The target is a bacterial L-rhamnose mutarotase: MQRVAQIIRLKPEVIQEYKRIHAAVWPGVLEQIHGSGIRNYSIFLREPENLLFAYFEYHGDDLAADMARMADDPTTQEWWKVTDPMQSPLETIAEGEWWAGAEEVFHTD

The starting binder is an 81-residue miniprotein: GEEEEERELRRKRERAYKIFKVNYMRKYRMLIDIIENYGDYSPEEYEREVRKALRLMRRAVRKFARALRTGEYDDFVVFFG

The site includes a helical stretch of the target around Met67, Ala68 and Asp72, a loop carrying Glu95 and Trp98, and an aromatic-rich hollow near Tyr41 and Trp80. The binder lays its first helix against the target's helices, its second beside the loop, and its tail in the hollow. Every structure here is computed, and every outcome is drawn from those models rather than from measurement. Each step makes one or more swaps in the template, the best binder so far.

## Step 1: positions 30 and 56

What comes of glutamine in place of Met30 and arginine in place of Leu56? The pair is predicted to be neutral, so the template stays. Gln30 rests against target Trp98 as methionine did. In the second helix, Arg56 reaches target Pro89 and Ile93, which leucine only grazed, and hydrogen-bonds to the Pro89 backbone, without evident reward.

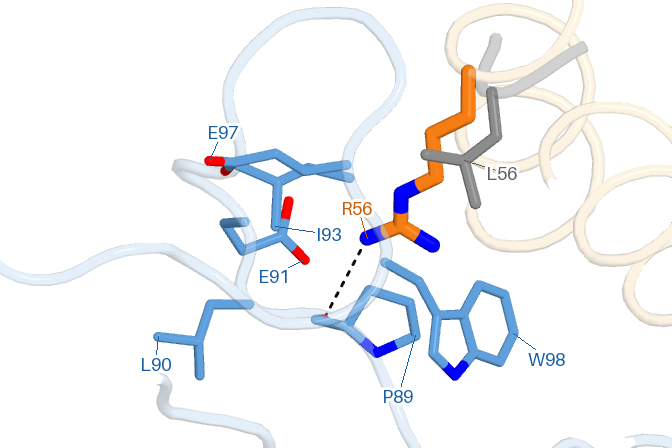
Arginine (orange) in place of Leu56 (gray), with target residues including Pro89, Ile93 and Trp98 in blue. These views use one predicted model apiece and draw its polar contacts as dashes; the text follows the consensus of the predictions, so the two can differ.

## Step 2: position 78

Does leucine in place of Val78 matter in the tail? It scores about level with the template and is not kept. The larger hydrophobic side chain still meets target Met67, Ala71 and Trp80, though no longer Met70, suggesting some tolerance of size here.

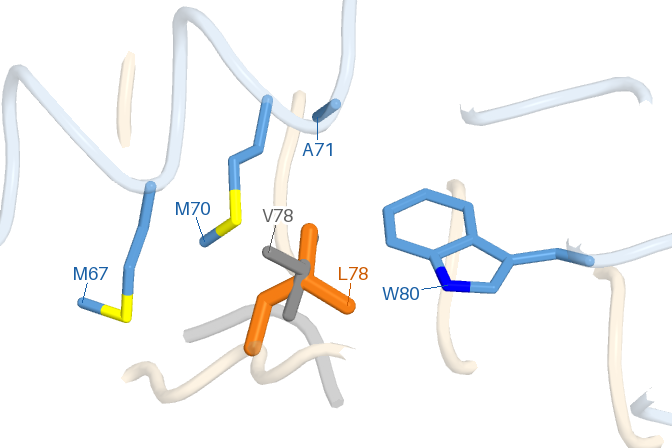
Leucine in place of Val78, beside target Met67, Met70, Ala71 and Trp80.

## Step 3: position 79

How does serine in place of Phe79 fare? This too is predicted to be neutral and is set aside. The ring's contacts with target Gln6, Glu97 and Trp98 disappear. Serine keeps the backbone hydrogen bond to target Trp80 and adds a bond to the Trp99 backbone, which may compensate.

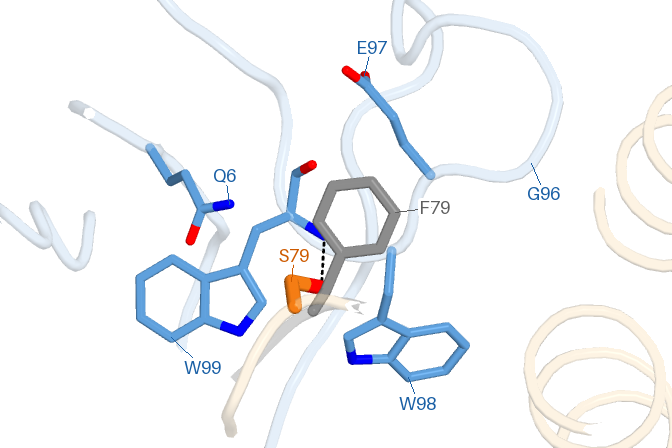
Serine in place of Phe79, near target Gln6, Glu97, Trp98 and Trp99.

## Step 4: positions 26, 27 and 59

What about methionine in place of Arg26, leucine in place of Lys27 and phenylalanine in place of Arg59? The variant scores far below the template. Arg26 had formed a salt bridge with target Asp84, Lys27 lay against target Trp98, and Arg59 bonded to the backbone of target Ile93. Removing positive charges beside an acidic surface plausibly hurts, but the variant cannot be placed reliably, so its contacts are unknown.

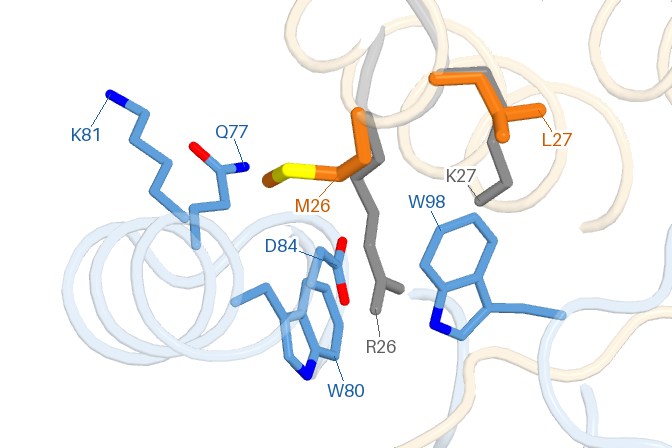
Methionine in place of Arg26 and leucine in place of Lys27, with target Trp80, Asp84 and Trp98.

## Step 5: positions 26, 59 and 80

And glycine in place of Arg26, with glutamate in place of both Arg59 and Phe80? This set is predicted to be deleterious, and its pose is again uncertain. Phe80 had nestled among target Ile38, Tyr41, Phe56 and Met70, poor surroundings for a charge. Glycine also cannot bridge to target Asp84, and Glu59 might repel target Glu95.

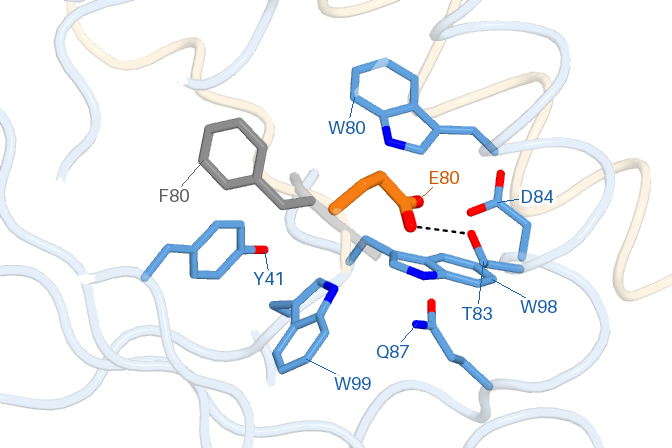
Glutamate in place of Phe80, with target Tyr41, Trp80, Asp84 and Trp99.

## Step 6: position 75

What does glycine in place of Asp75 do? It scores far above the template and takes over that role. The aspartate had no lasting target contact, and glycine only brushes target Leu63 and Met67, so direct contacts explain little. Glycine's flexibility, or the loss of a negative charge, may help the tail settle. Elsewhere, binder Lys18 gains contact with target Ala68.

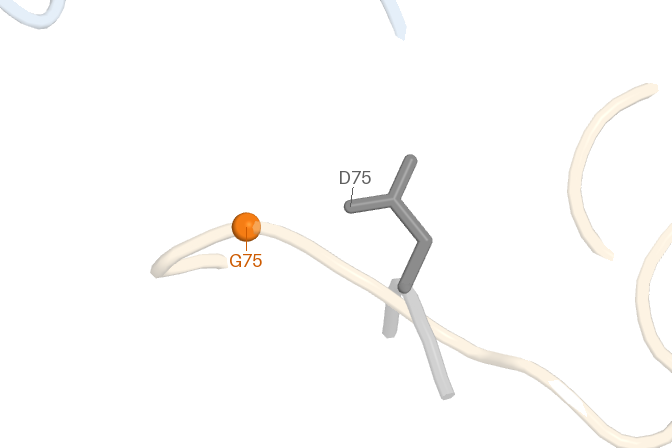
Glycine in place of Asp75, with the old binder laid onto the new pose and no target residue near enough to draw.

## Step 7: positions 3, 15 and 56

What follows from serine in place of Glu3, aspartate in place of Arg15 and methionine in place of Leu56? Together they are predicted to be beneficial, and all are carried forward. Flexible Met56 spreads over target Pro89, Ile93 and Trp98, where leucine met only Ile93. Asp15 gives up a salt bridge to target Asp62 but stays against Ala68, and position 3 makes no stable contact. The broader hydrophobic packing may help, though no swap is tested alone.

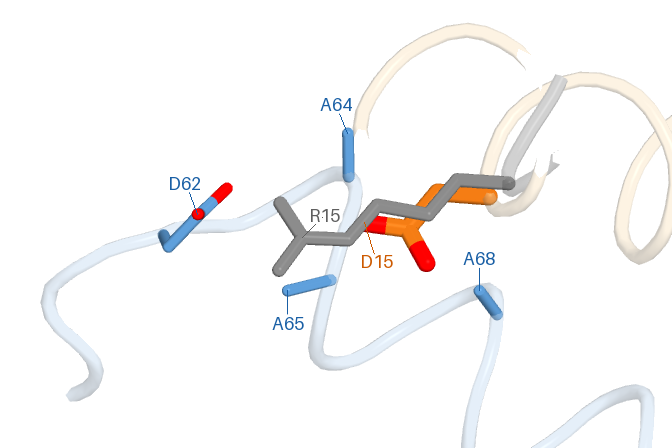
Aspartate in place of Arg15, near target Asp62, Ala64, Ala65 and Ala68.

## Step 8: position 38

Does arginine in place of Tyr38, in the first helix, change anything? It is predicted to be strongly deleterious. Neither residue holds a contact with the target, so the cause is unclear. The effect may be indirect, since binder Lys52 loses its salt bridge to target Glu91, and binder Asn23 its bond to the backbone of target Gly96.

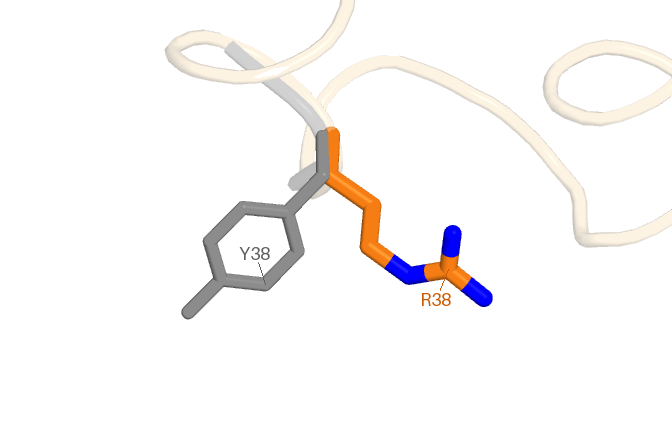
Arginine in place of Tyr38, with the old binder overlaid on the new pose and no target residue within drawing range.

## Step 9: positions 15 and 56

How do arginine in place of Asp15 and phenylalanine in place of Met56 compare with the template? They are inferior by the score. The binder shifts: Phe56 leaves target Pro89 and Ile93 for Gly96 and Glu97, Arg15 meets target Ala64, and binder Lys18 loses its salt bridge to target Asp72. A rigid ring may fit this loop less comfortably than methionine, though arginine could share the blame.

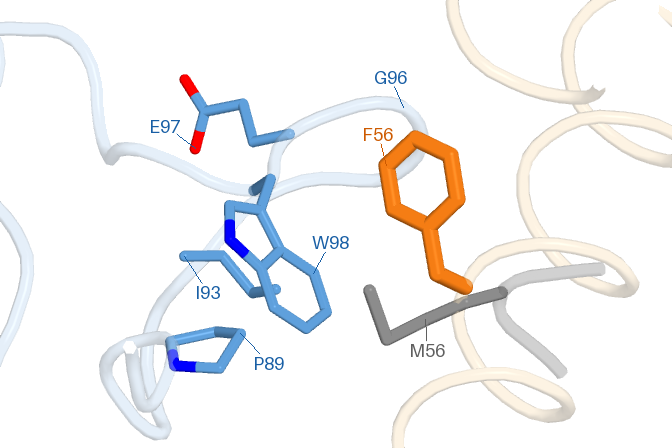
Phenylalanine in place of Met56, with target Pro89, Ile93, Gly96, Glu97 and Trp98.

## Step 10: positions 18 and 29

What if the first helix takes isoleucine in place of Lys18 and glutamate in place of Arg29? The result scores far below the template. Ile18 cannot pair with target Asp72 and lies against Ala64 instead. Glu29 hardly reaches target Lys81 despite their opposite charges, and binder Asp15 ends up near target Asp62. The lost salt bridge and that repulsion are plausible causes.

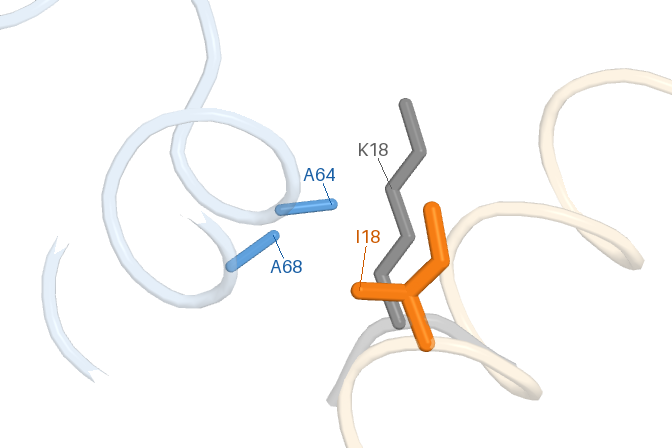
Isoleucine in place of Lys18, near target Ala64 and Ala68, with the old binder laid onto the new pose.

## Step 11: positions 15 and 80

What happens with asparagine in place of Asp15 and leucine in place of Phe80? The pair is superior by the score and becomes the template. Leu80 keeps the ring's contacts with target Ile33 and Tyr41, trades the others for His22, Val25, Ile43 and Trp79, and adds a backbone hydrogen bond to Trp79. Asn15 remains on target Ala68, now uncharged. A snugger fit in the hollow, less charge near target Asp62, or both could account for the gain.

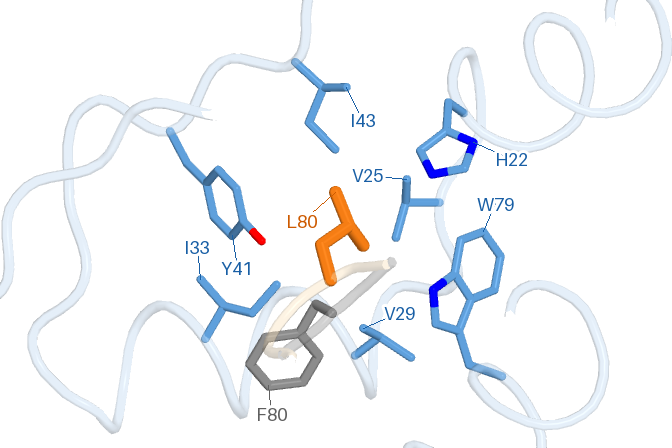
Leucine in place of Phe80, among target His22, Val25, Ile33, Tyr41, Ile43 and Trp79.

## Step 12: positions 56, 59 and 81

Where do tryptophan in place of Met56, histidine in place of Arg59 and aspartate in place of Gly81 lead? They are predicted to be strongly deleterious. Asp81 hydrogen-bonds to target Tyr18, His22, Trp79 and Gln87, but burying a charge can cost more than such bonds repay. The pose also moves, with Trp56 leaving target Pro89 and Ile93, as phenylalanine did, and His59 exchanging the backbone of target Ile93 for a bond to Glu95.

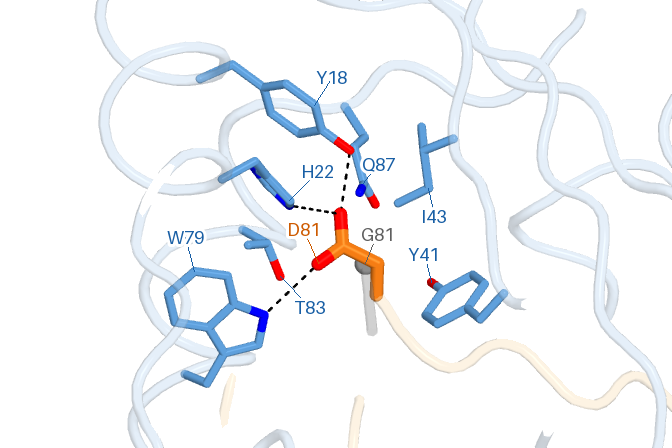
Aspartate in place of Gly81, with target Tyr18, His22, Trp79 and Gln87.

## Step 13: position 52

How does the second helix take glutamate in place of Lys52? This swap is far inferior by the score. Lysine donated a hydrogen bond to the backbone of target Pro89, which glutamate's side chain cannot do, and Glu52 merely skims target Ile93. Repulsion from nearby target Glu91 may add to the loss.

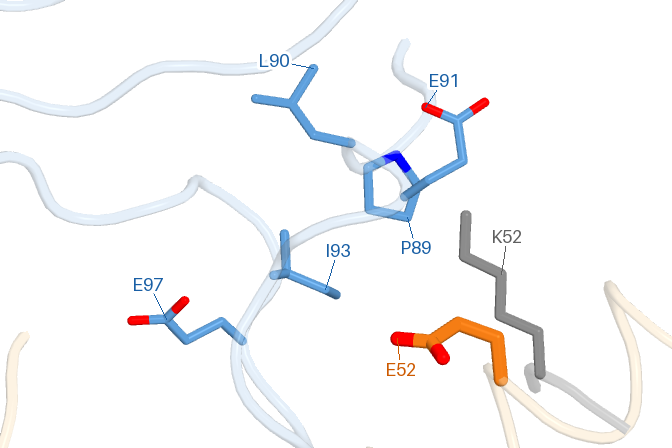
Glutamate in place of Lys52, near target Pro89, Glu91 and Ile93.

## Step 14: positions 63 and 77

What is the effect of threonine in place of Lys63 and leucine in place of Val77? The variant scores below the template. Leu77 extends its contacts from target Met67 to Ala71 and Trp80, while the short Thr63 nearly loses touch with target Glu95. Losing a positive charge there may outweigh the extra packing, or leucine may itself crowd the tail.

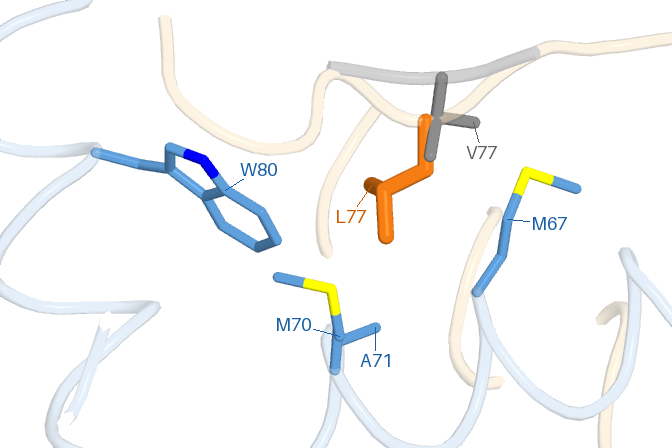
Leucine in place of Val77, beside target Met67, Ala71 and Trp80.

## Step 15: positions 15, 27 and 80

What of aspartate in place of Asn15, tyrosine in place of Lys27 and phenylalanine in place of Leu80? The combination scores far below the template. Phe80 loses leucine's packing in the hollow, holding only a backbone bond to target Trp80, and Asp15 sits near the like charge of target Asp62. Tyr27 bonds to the target backbone from Gly96 to Trp98, yet may add a cost, since the other swaps merely undo the smaller gain of step 11.

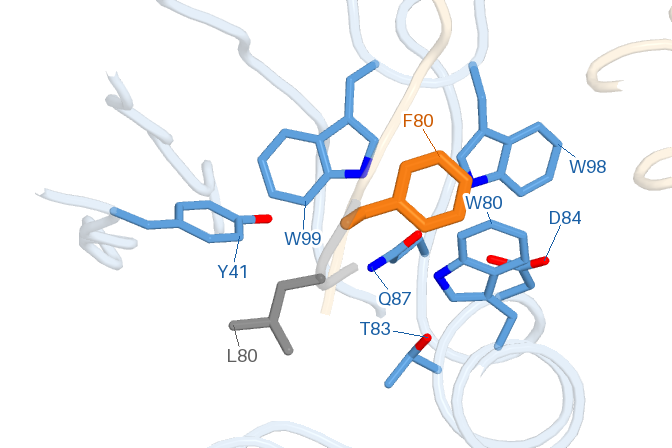
Phenylalanine in place of Leu80, with target Tyr41, Trp80, Trp98 and Trp99.

## Step 16: positions 52, 79 and 81

How does the binder fare with aspartate in place of Lys52, tyrosine in place of Phe79 and lysine in place of Gly81? It is far inferior by the score, and its pose changes. In this template, Phe79 sits among target Ile38, Tyr41, Phe56, Met67 and Met70, whereas Tyr79 lies by target Gln6 and Glu97 to Trp99. Asp52 loses the bond to target Pro89, and Lys81 lacks glycine's backbone bonds to target Tyr18 and His22. Any of these could contribute.

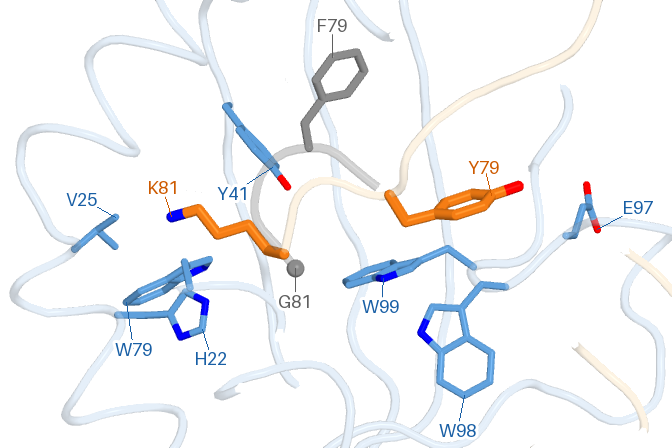
Lysine in place of Gly81 and tyrosine in place of Phe79, with target His22, Tyr41, Trp79 and Trp98.

## Step 17: positions 15, 79 and 80

What results from proline in place of Asn15, tyrosine in place of Phe79 and phenylalanine in place of Leu80? The set is predicted to be strongly deleterious. Tyr79 again leaves the hydrophobic patch, and Phe80 takes over target Ile38 and Met70. Pro15 meets target Ala64 rather than Ala68 and, lacking a backbone hydrogen-bond donor, may disturb the first helix.

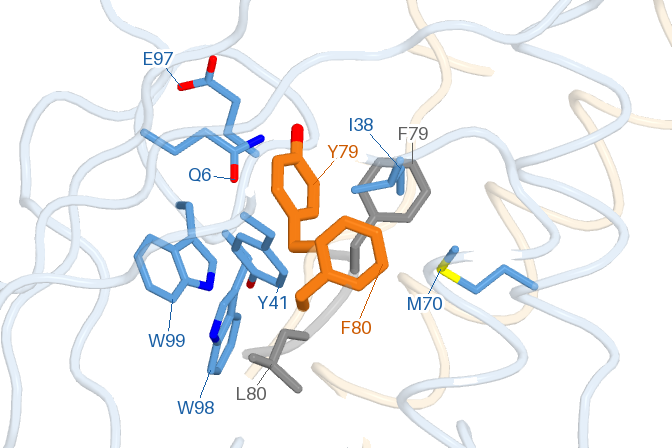
Phenylalanine in place of Leu80 and tyrosine in place of Phe79, with target Ile38, Tyr41, Met70 and Trp99.

## Step 18: positions 15, 79 and 80 again

Does the answer change with aspartate in place of Asn15, alongside tyrosine in place of Phe79 and phenylalanine in place of Leu80? No, this also scores far below the template, so the drop does not require proline. Phe80 stays in roughly leucine's spot, but Tyr79 moves to target Trp80 and Trp99. Only that tyrosine separates this variant from the step 7 design, hinting that its hydroxyl suits the hydrophobic patch poorly.

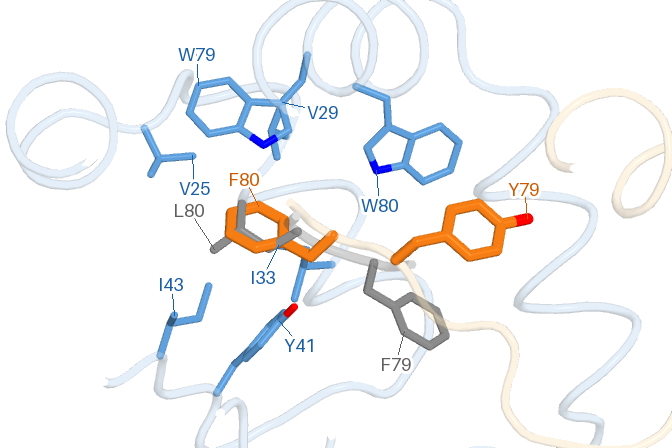
Phenylalanine in place of Leu80 and tyrosine in place of Phe79, with target Val25, Ile33, Tyr41, Trp79 and Trp80.

## What this target wants

The best design is the template from step 11, which scores far above the start and differs from it by Ser3, Asn15, Met56, Gly75 and Leu80: GESEEERELRRKRENAYKIFKVNYMRKYRMLIDIIENYGDYSPEEYEREVRKALRMMRRAVRKFARALRTGEYDGFVVFLG

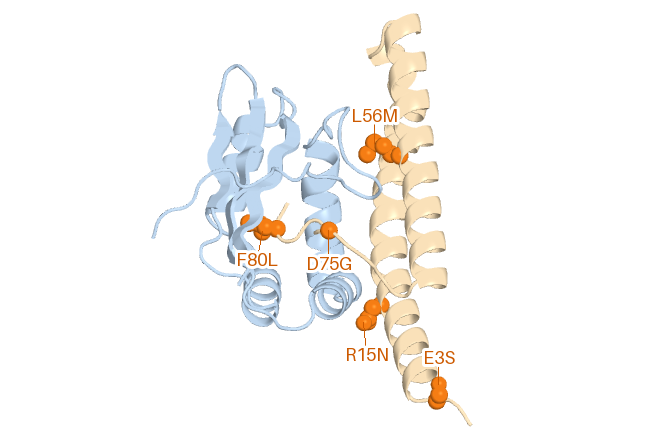
The whole final complex, with the target pale blue, the binder pale orange and the side chains that differ from the start as orange spheres.

The predictions favor a hydrophobic tail following a glycine at position 75, the only swap to bring a large gain by itself. Binder Phe76 covers target Val4, Phe56 and Tyr58, binder Phe79 and Leu80 fill the hollow around target Tyr41, and binder Gly81 offers its backbone to target Tyr18 and His22. Serine is tolerated at 79 in the starting pose, but the ring there lies on a different surface.

Along the helices, the models favor long, positive side chains. Binder Lys18, Arg26 and Arg55 pair with target Asp72, Asp84 and Glu91 respectively, and binder Arg62 and Arg66 with target Glu95. Binder Lys27, Lys52 and Arg59 hydrogen-bond to the backbone of the target's loop. A flexible methionine at 56 and an uncharged asparagine at 15 accompany the best result.

The predictions disfavor glutamate at 52 and arginine at 38, each tested alone. Less certainly, because they come with other swaps, they disfavor aromatic rings at 56, tyrosine at 79, charged side chains at 80 or 81, and removal of the positive residues that face the target's acids.